# Editing a minibinder against a bacterial DUF3052 domain-containing protein

The target is a DUF3052 domain-containing protein from bacteria.

Target sequence: MMTMTNQGYSGTPLVKKLGIKSGFRMYGYQLPQDYFHWFDSLPEDLHLLPEEPFEDILAESLDFVHAFVTEKKTLEEILPLVKTKIKKNGMVWVSWPKKASKVVTDLDSHLVRTYGLECGLVDVKVAAVNEVWSAIKLMYRVKDR

Starting binder sequence: PEERLIELLRQLNRSGEIDDDEFDYTVARVRRIAAMAAGGRQGSQPYIDDVTALLRQFEESGFEPEVMEALYAFLSQ

The predicted pose of the binder on its target:
Amino acid sequence: MMTMTNQGYSGTPLVKKLGIKSGFRMYGYQLPQDYFHWFDSLPEDLHLLPEEPFEDILAESLDFVHAFVTEKKTLEEILPLVKTKIKKNGMVWVSWPKKASKVVTDLDSHLVRTYGLECGLVDVKVAAVNEVWSAIKLMYRVKDR
Amino acid sequence: PEERLIELLRQLNRSGEIDDDEFDYTVARVRRIAAMAAGGRQGSQPYIDDVTALLRQFEESGFEPEVMEALYAFLSQ
């Protein structure tokens, strides 16, 4: 149950931290190759859509998006697009590299939060995904659902 | 009530119930809410966004009643 290598000593399983549930239609933007190995277990009936072509994804059809970005420009390009694809009760997790990871990035939690707000979403919570990646959960405001 | 809530969050972090990123992020939100309240901005969209997100975070986390009571006390000030 407990994983000592992740998320600043949290004992909560990653699947629960990210809120992944059975039946989710999911989209990943630039997922690390080992992404699915980070989970001890995953619910059944997950529907991972192909990354390409993005335009084939129906509007308001996704439950869950996880996007991995290292540059502000990339975030500015992809976030408005994925917003059109999530359900009104869906979520977008945006991950960027932690400072300690030494991966070059011009992003931090403040910038990701700020741009999410500018796109008309609201930041709900943050989580350390692992020793390299942090993540912020973005959703439509309650009033916009 | 602000400092009480932050102390409880610190205890949750020490116990490993919330990680360092979640602790830092949540404290920053609590501080922003308090600052906006002191500035008379309780009706602003930034205030509503932060309060709504804090409530959702705590409800999804399933914290003990003492922590939830501290949240409600903080938001009621």

All structures and binding effects described here are predicted, not measured.

## Step 1: p.Gln45Tyr

Binder Gln45, in helix 3, hydrogen-bonds to target Lys143. For p.Gln45Tyr, the model expects binding to fall. Tyrosine rests against Lys143 without the hydrogen bond, apparently a poor exchange. The parent sequence, meaning the best design so far, changes only when an edit improves on it, so Gln45 stays.

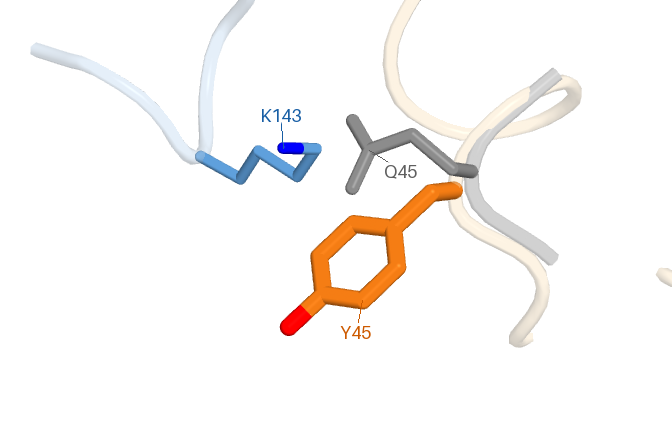
The p.Gln45Tyr edit, with the old binder laid onto the new pose, the old side chain gray, the new one orange and target Lys143 blue. Here and below, any dashes link polar atoms that lie close in one sampled model; some don't hold up in repeat predictions, and the text doesn't count them.

## Step 2: p.Glu17Ser

Binder Glu17 lies in a loop and only grazes target Ser10 and Thr12. Scoring p.Glu17Ser suggests unchanged predicted binding. Serine grazes the same residues, so this side chain probably contributes little. The edit is not kept.

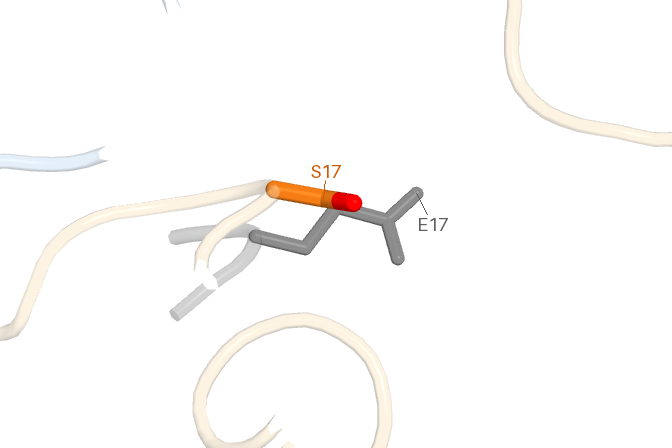
The p.Glu17Ser edit, with no target residue near enough to draw.

## Step 3: p.Glu22Met

Binder Glu22, in helix 2, lightly touches target Val126. Binding-wise, the p.Glu22Met variant is predicted to be impaired. Methionine packs against Val126, but the binder shifts, parting its Tyr25 from target Lys125 and its Arg56 from target Met139. The added hydrophobic contact seems not to repay these losses.

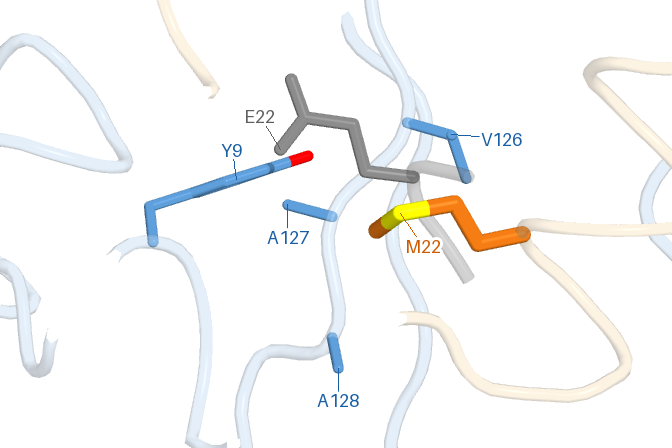
The p.Glu22Met edit beside target Tyr9, Val126, Ala127 and Ala128.

## Step 4: p.Asp21Glu

Binder Asp21, in helix 2, hydrogen-bonds to target Ser134. For p.Asp21Glu, the model expects binding to rise sharply. Glutamate keeps that bond, adds a salt bridge to target Lys98 and packs against target Ala128. Its extra methylene probably lets the same charge reach a partner that aspartate cannot. Elsewhere, binder Glu17 gains a backbone hydrogen bond with target Thr12. The variant becomes the parent sequence.

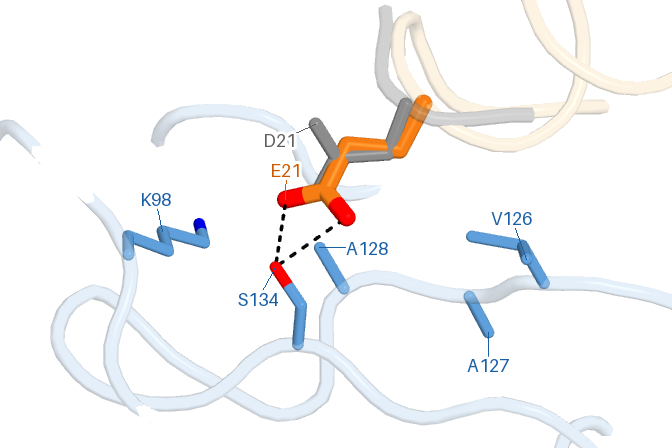
The p.Asp21Glu edit among target Lys98, Ala128 and Ser134.

## Step 5: p.Asp50Gln

Binder Asp50, in helix 3, forms a salt bridge with target Arg113. Scoring p.Asp50Gln suggests much poorer predicted binding. Neutral glutamine only skims target Arg113 and Asp123, and binder Gln45 and Asp49 lose contacts too. The charge pair may hold this stretch of helix in place.

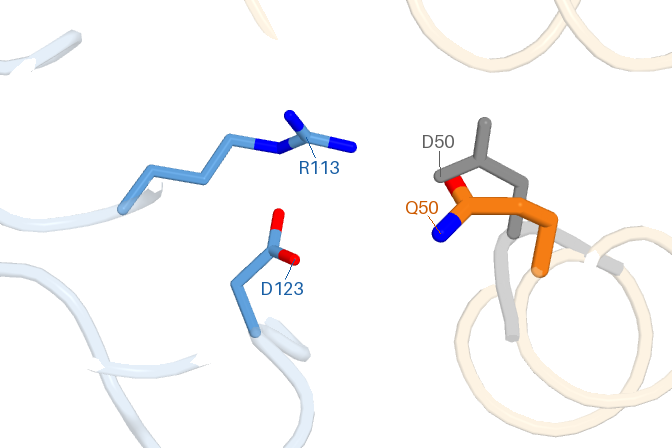
The p.Asp50Gln edit near target Arg113 and Asp123.

## Step 6: p.Arg56Asn

Binder Arg56, in helix 3, lies against target Val124 and Met139, near the like charge of target Arg145. Binding-wise, the p.Arg56Asn variant is predicted to be about unchanged. Asparagine retains only the Val124 contact, so lost packing and relieved repulsion may cancel. The parent sequence keeps Arg56.

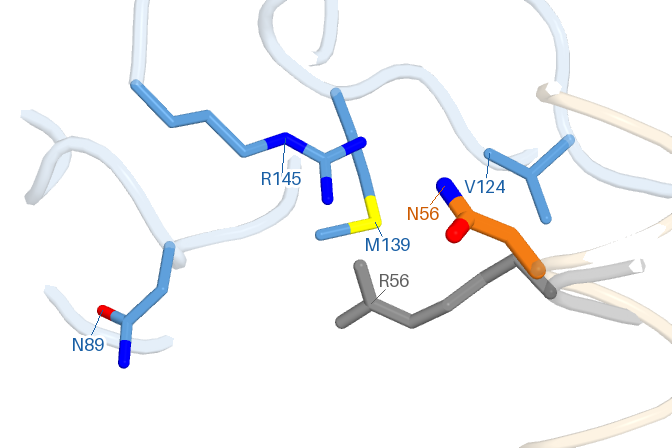
The p.Arg56Asn edit with target Asn89, Val124, Met139 and Arg145.

## Step 7: p.Tyr25Arg

Binder Tyr25, in helix 2, hydrogen-bonds to target Asp123 and packs against it, Lys125, Val126 and Ile136. For p.Tyr25Arg, the model expects binding to fall steeply. The variant cannot be placed reliably on the target, so its contacts are unknown. A flexible, charged chain is plausibly a poor substitute for a ring on this partly hydrophobic surface.

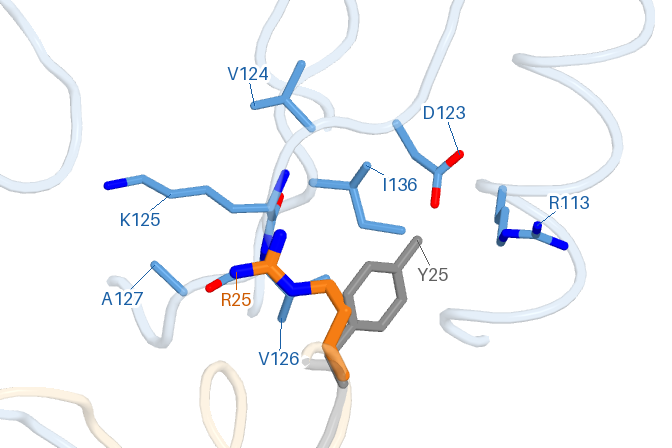
The p.Tyr25Arg variant laid onto the earlier design's pose, with target Asp123, Lys125, Val126 and Ile136.

## Step 8: p.Thr52Arg

Binder Thr52, in helix 3, rests on target Val142. Scoring p.Thr52Arg suggests poorer predicted binding. Arginine touches the same valine, and the contacts do not explain the decline.

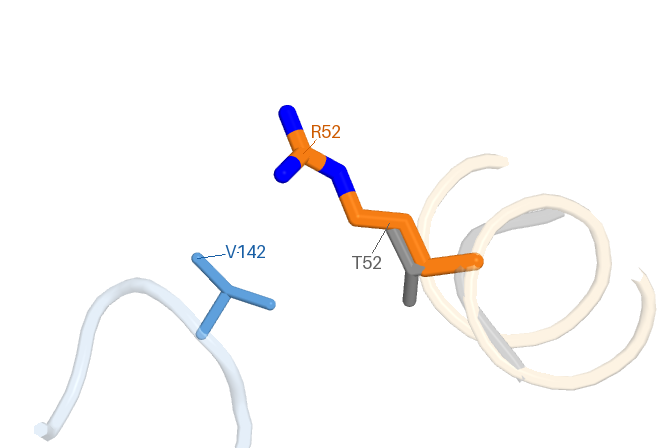
The p.Thr52Arg edit beside target Val142.

## Step 9: p.Arg29Tyr

Binder Arg29, in helix 2, forms a salt bridge with target Asp123 and hydrogen-bonds to its backbone. Binding-wise, the p.Arg29Tyr variant is predicted to be severely impaired. No dependable bound arrangement emerges. The likely cause is that uncharged tyrosine cannot replace the salt bridge.

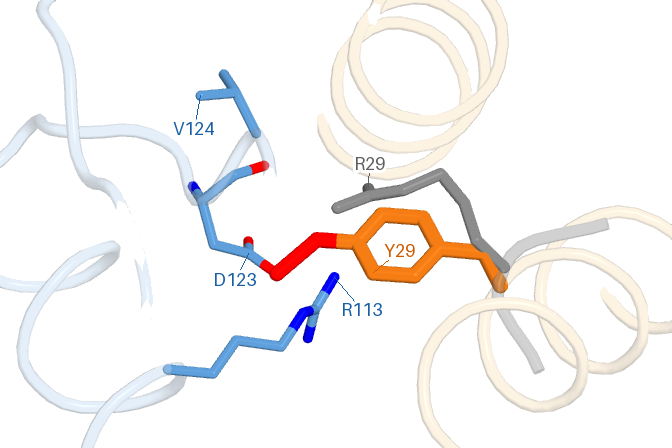
The p.Arg29Tyr edit with target Arg113, Asp123 and Val124.

## Step 10: p.Gln45Trp

In the current parent sequence, Gln45 packs against target Arg141 as well as hydrogen-bonding to Lys143. For p.Gln45Trp, the model expects binding to fall markedly. Tryptophan merely leans on Lys143, and the salt bridges of binder Glu21 and Asp50 disappear. Together with the tyrosine result, this suggests that bulky aromatics fit here less well than a slim polar chain.

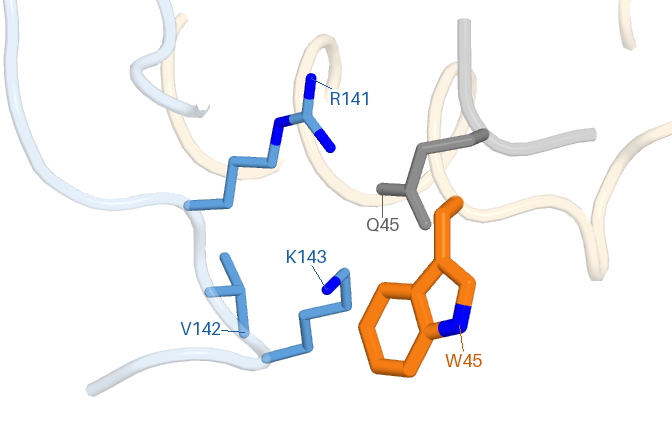
The p.Gln45Trp edit near target Arg141, Val142 and Lys143.

## Step 11: p.Glu22Lys

Binder Glu22 now brushes target Lys125 and Val126. Scoring p.Glu22Lys suggests far poorer predicted binding. Lysine hardly reaches Val126, while binder loop residues Glu17 and Asp19 lose their polar bonds to the target. Both methionine and lysine remove a negative charge near target Lys125, so glutamate may help electrostatically despite its scant contact.

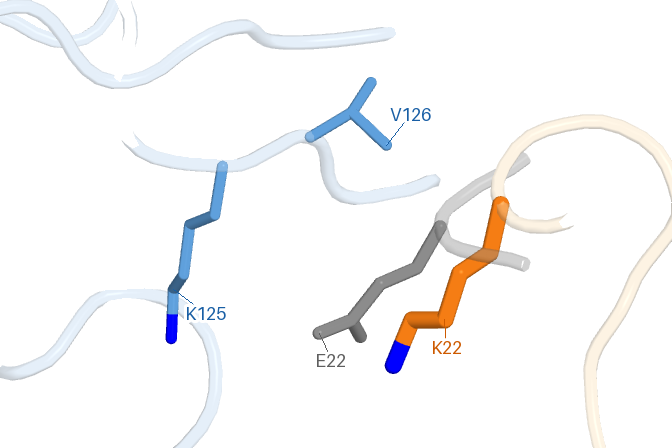
The p.Glu22Lys edit beside target Lys125 and Val126.

## Step 12: p.Ala53His

Binder Ala53, in helix 3, makes faint contact with target Val122, Asp123 and Val124. Binding-wise, the p.Ala53His variant is predicted to be greatly impaired. Histidine packs against both valines, but the binder moves and its Glu17 and Asp19 lose their bonds to the target. The space probably accommodates a methyl group better than a ring.

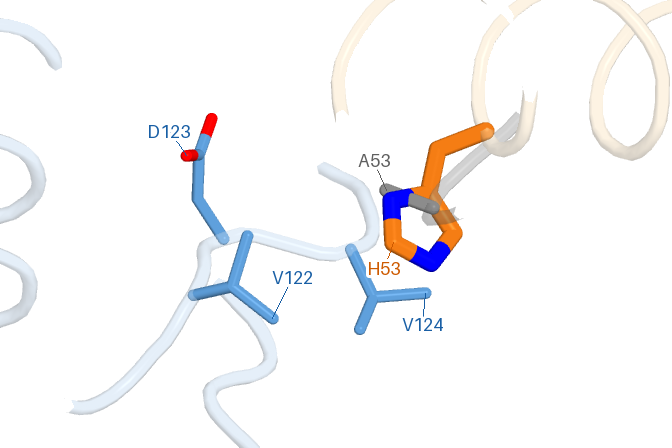
The p.Ala53His edit facing target Val122, Asp123 and Val124.

## Step 13: p.Glu21His

Binder Glu21 engages target Lys98, Ala128 and Ser134. For p.Glu21His, the model expects a large fall in binding. Histidine gives up all three contacts and settles against target Val126. Comparison with aspartate and glutamate suggests that this position needs both negative charge and reach.

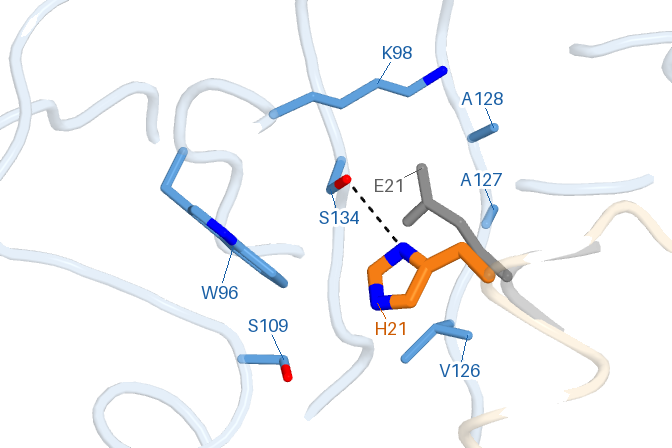
The p.Glu21His edit among target Lys98, Val126, Ala128 and Ser134.

## Step 14: p.Gln57Trp

Binder Gln57, in helix 3, lies against target Lys125. Scoring p.Gln57Trp suggests much weaker predicted binding. Tryptophan preserves that contact, while binder Glu22 gains packing with target Ala127 and binder Gln45 loses it with target Arg141. These small changes leave the size of the drop unexplained.

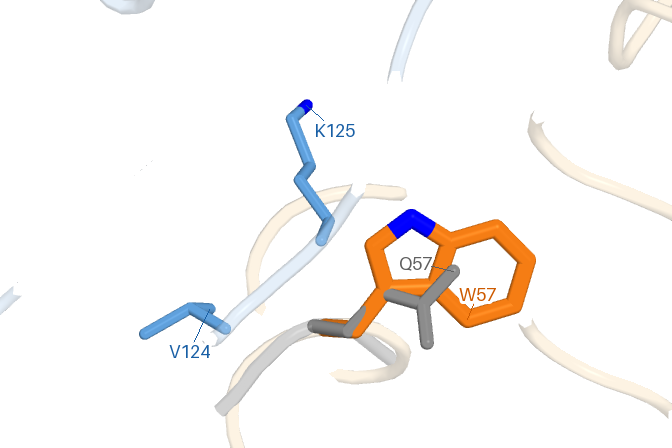
The p.Gln57Trp edit near target Val124 and Lys125.

## Step 15: p.Arg29Asn

Binder Arg29 still holds both the side chain and the backbone of target Asp123. Binding-wise, the p.Arg29Asn variant is predicted to be strongly impaired. Asparagine finds no lasting partner, the binder shifts, and the loop bonds of its Glu17 and Asp19 break. Since neither tyrosine nor asparagine serves, arginine's combination of length and positive charge probably matters.

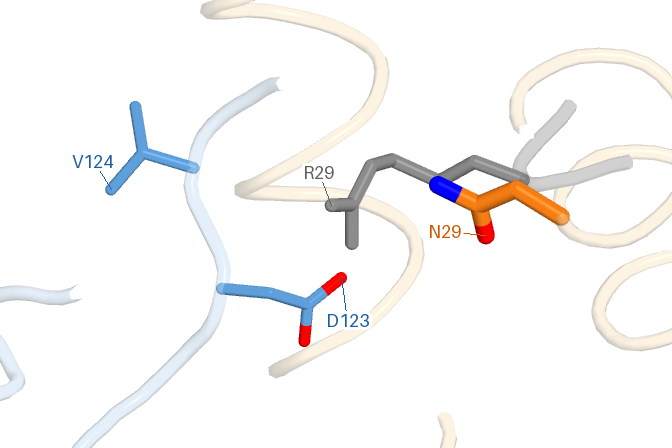
The p.Arg29Asn edit with target Asp123 and Val124.

## Step 16: p.Tyr25His

Binder Tyr25 hydrogen-bonds to target Asp123, with packing that extends over Lys125, Val126 and Ile136. For p.Tyr25His, the model expects binding to rise. Histidine keeps the hydrogen bond and the Lys125 and Val126 contacts, but no longer packs against Asp123 or Ile136. Binder Arg29 now packs against Asp123, perhaps because the smaller ring leaves it room. The variant becomes the parent sequence.

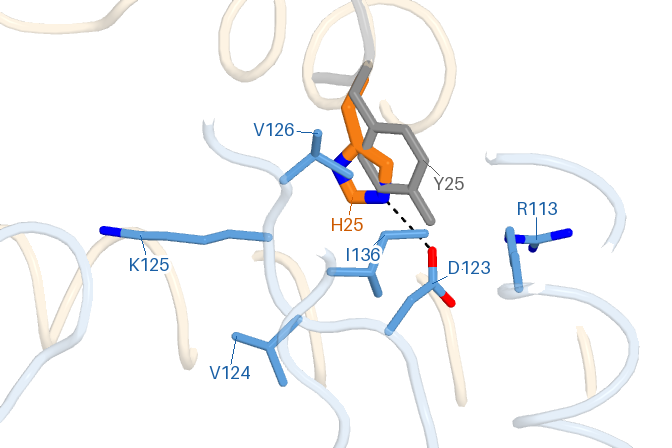
The p.Tyr25His edit among target Asp123, Lys125, Val126 and Ile136.

## Step 17: p.Asp19Ile

Binder Asp19, in a loop, forms a salt bridge with target Lys17 and hydrogen-bonds to the backbone of target Ala128. Scoring p.Asp19Ile suggests far weaker predicted binding. Isoleucine packs against target Tyr9 and Ala128 but makes neither polar bond, and binder Glu21 loses its bridge to target Lys98. Aspartate probably anchors the loop and helps position Glu21.

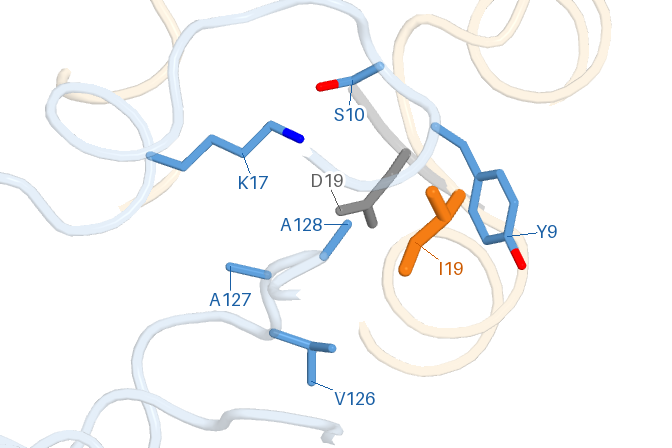
The p.Asp19Ile edit near target Tyr9, Lys17 and Ala128.

## Step 18: p.Arg32Trp

Binder Arg32, in helix 2, sits near target Arg113, another positive charge. Binding-wise, the p.Arg32Trp variant is predicted to be impaired. Tryptophan removes the apparent repulsion but makes no consistent target contact. The contacts offer no clear reason for the loss, and Arg32 stays.

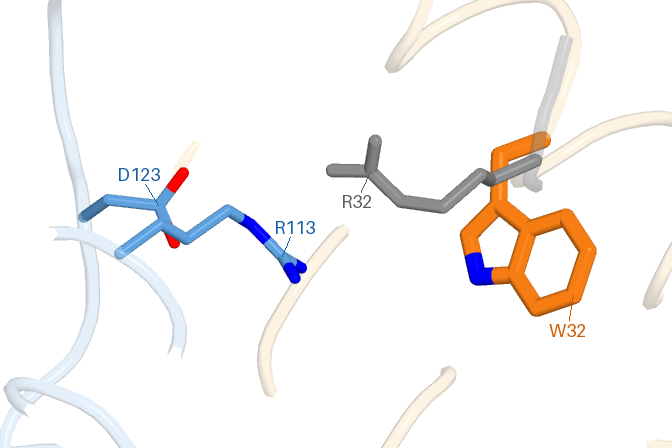
The p.Arg32Trp edit with target Arg113 and Asp123.

## The final design and what the target wants

The best design carries p.Asp21Glu and p.Tyr25His. It is predicted to bind far better than the starting binder, and its interface is modelled with confidence.

Final binder sequence: PEERLIELLRQLNRSGEIDDEEFDHTVARVRRIAAMAAGGRQGSQPYIDDVTALLRQFEESGFEPEVMEALYAFLSQ

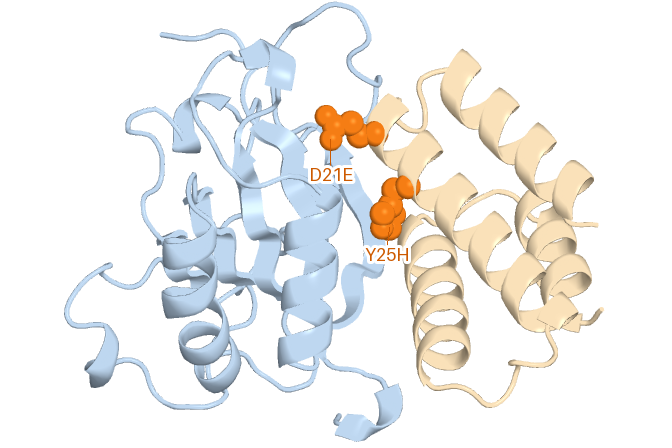
The final complex, with the target pale blue, the binder pale orange and the side chains that differ from the start as orange spheres.

The predictions favor a binder that lays precisely matched polar groups along the target strand from Val122 to Ala128 and its surroundings. On binder helix 2, they favor a long acidic chain at position 21 for target Lys98 and Ser134, a compact hydrogen-bonding ring at 25, and arginine at 29, the last two sharing target Asp123. Aspartates at binder positions 19 and 50 pair with target Lys17 and Arg113. Binder Asp49 and Glu60 also form modelled salt bridges, with target Arg141 and Lys137, but no edit tests them.

Around these anchors, the predictions favor keeping the binder acidic at 22, small at 53, and slim and polar at 45, while positions 17 and 56 each tolerate the smaller polar residue tried. They disfavor removing paired charges, placing arginine at 25 or 52, and adding bulky aromatics at 32, 45 or 57. New packing that displaces the binder or costs a salt bridge comes with weaker predicted binding.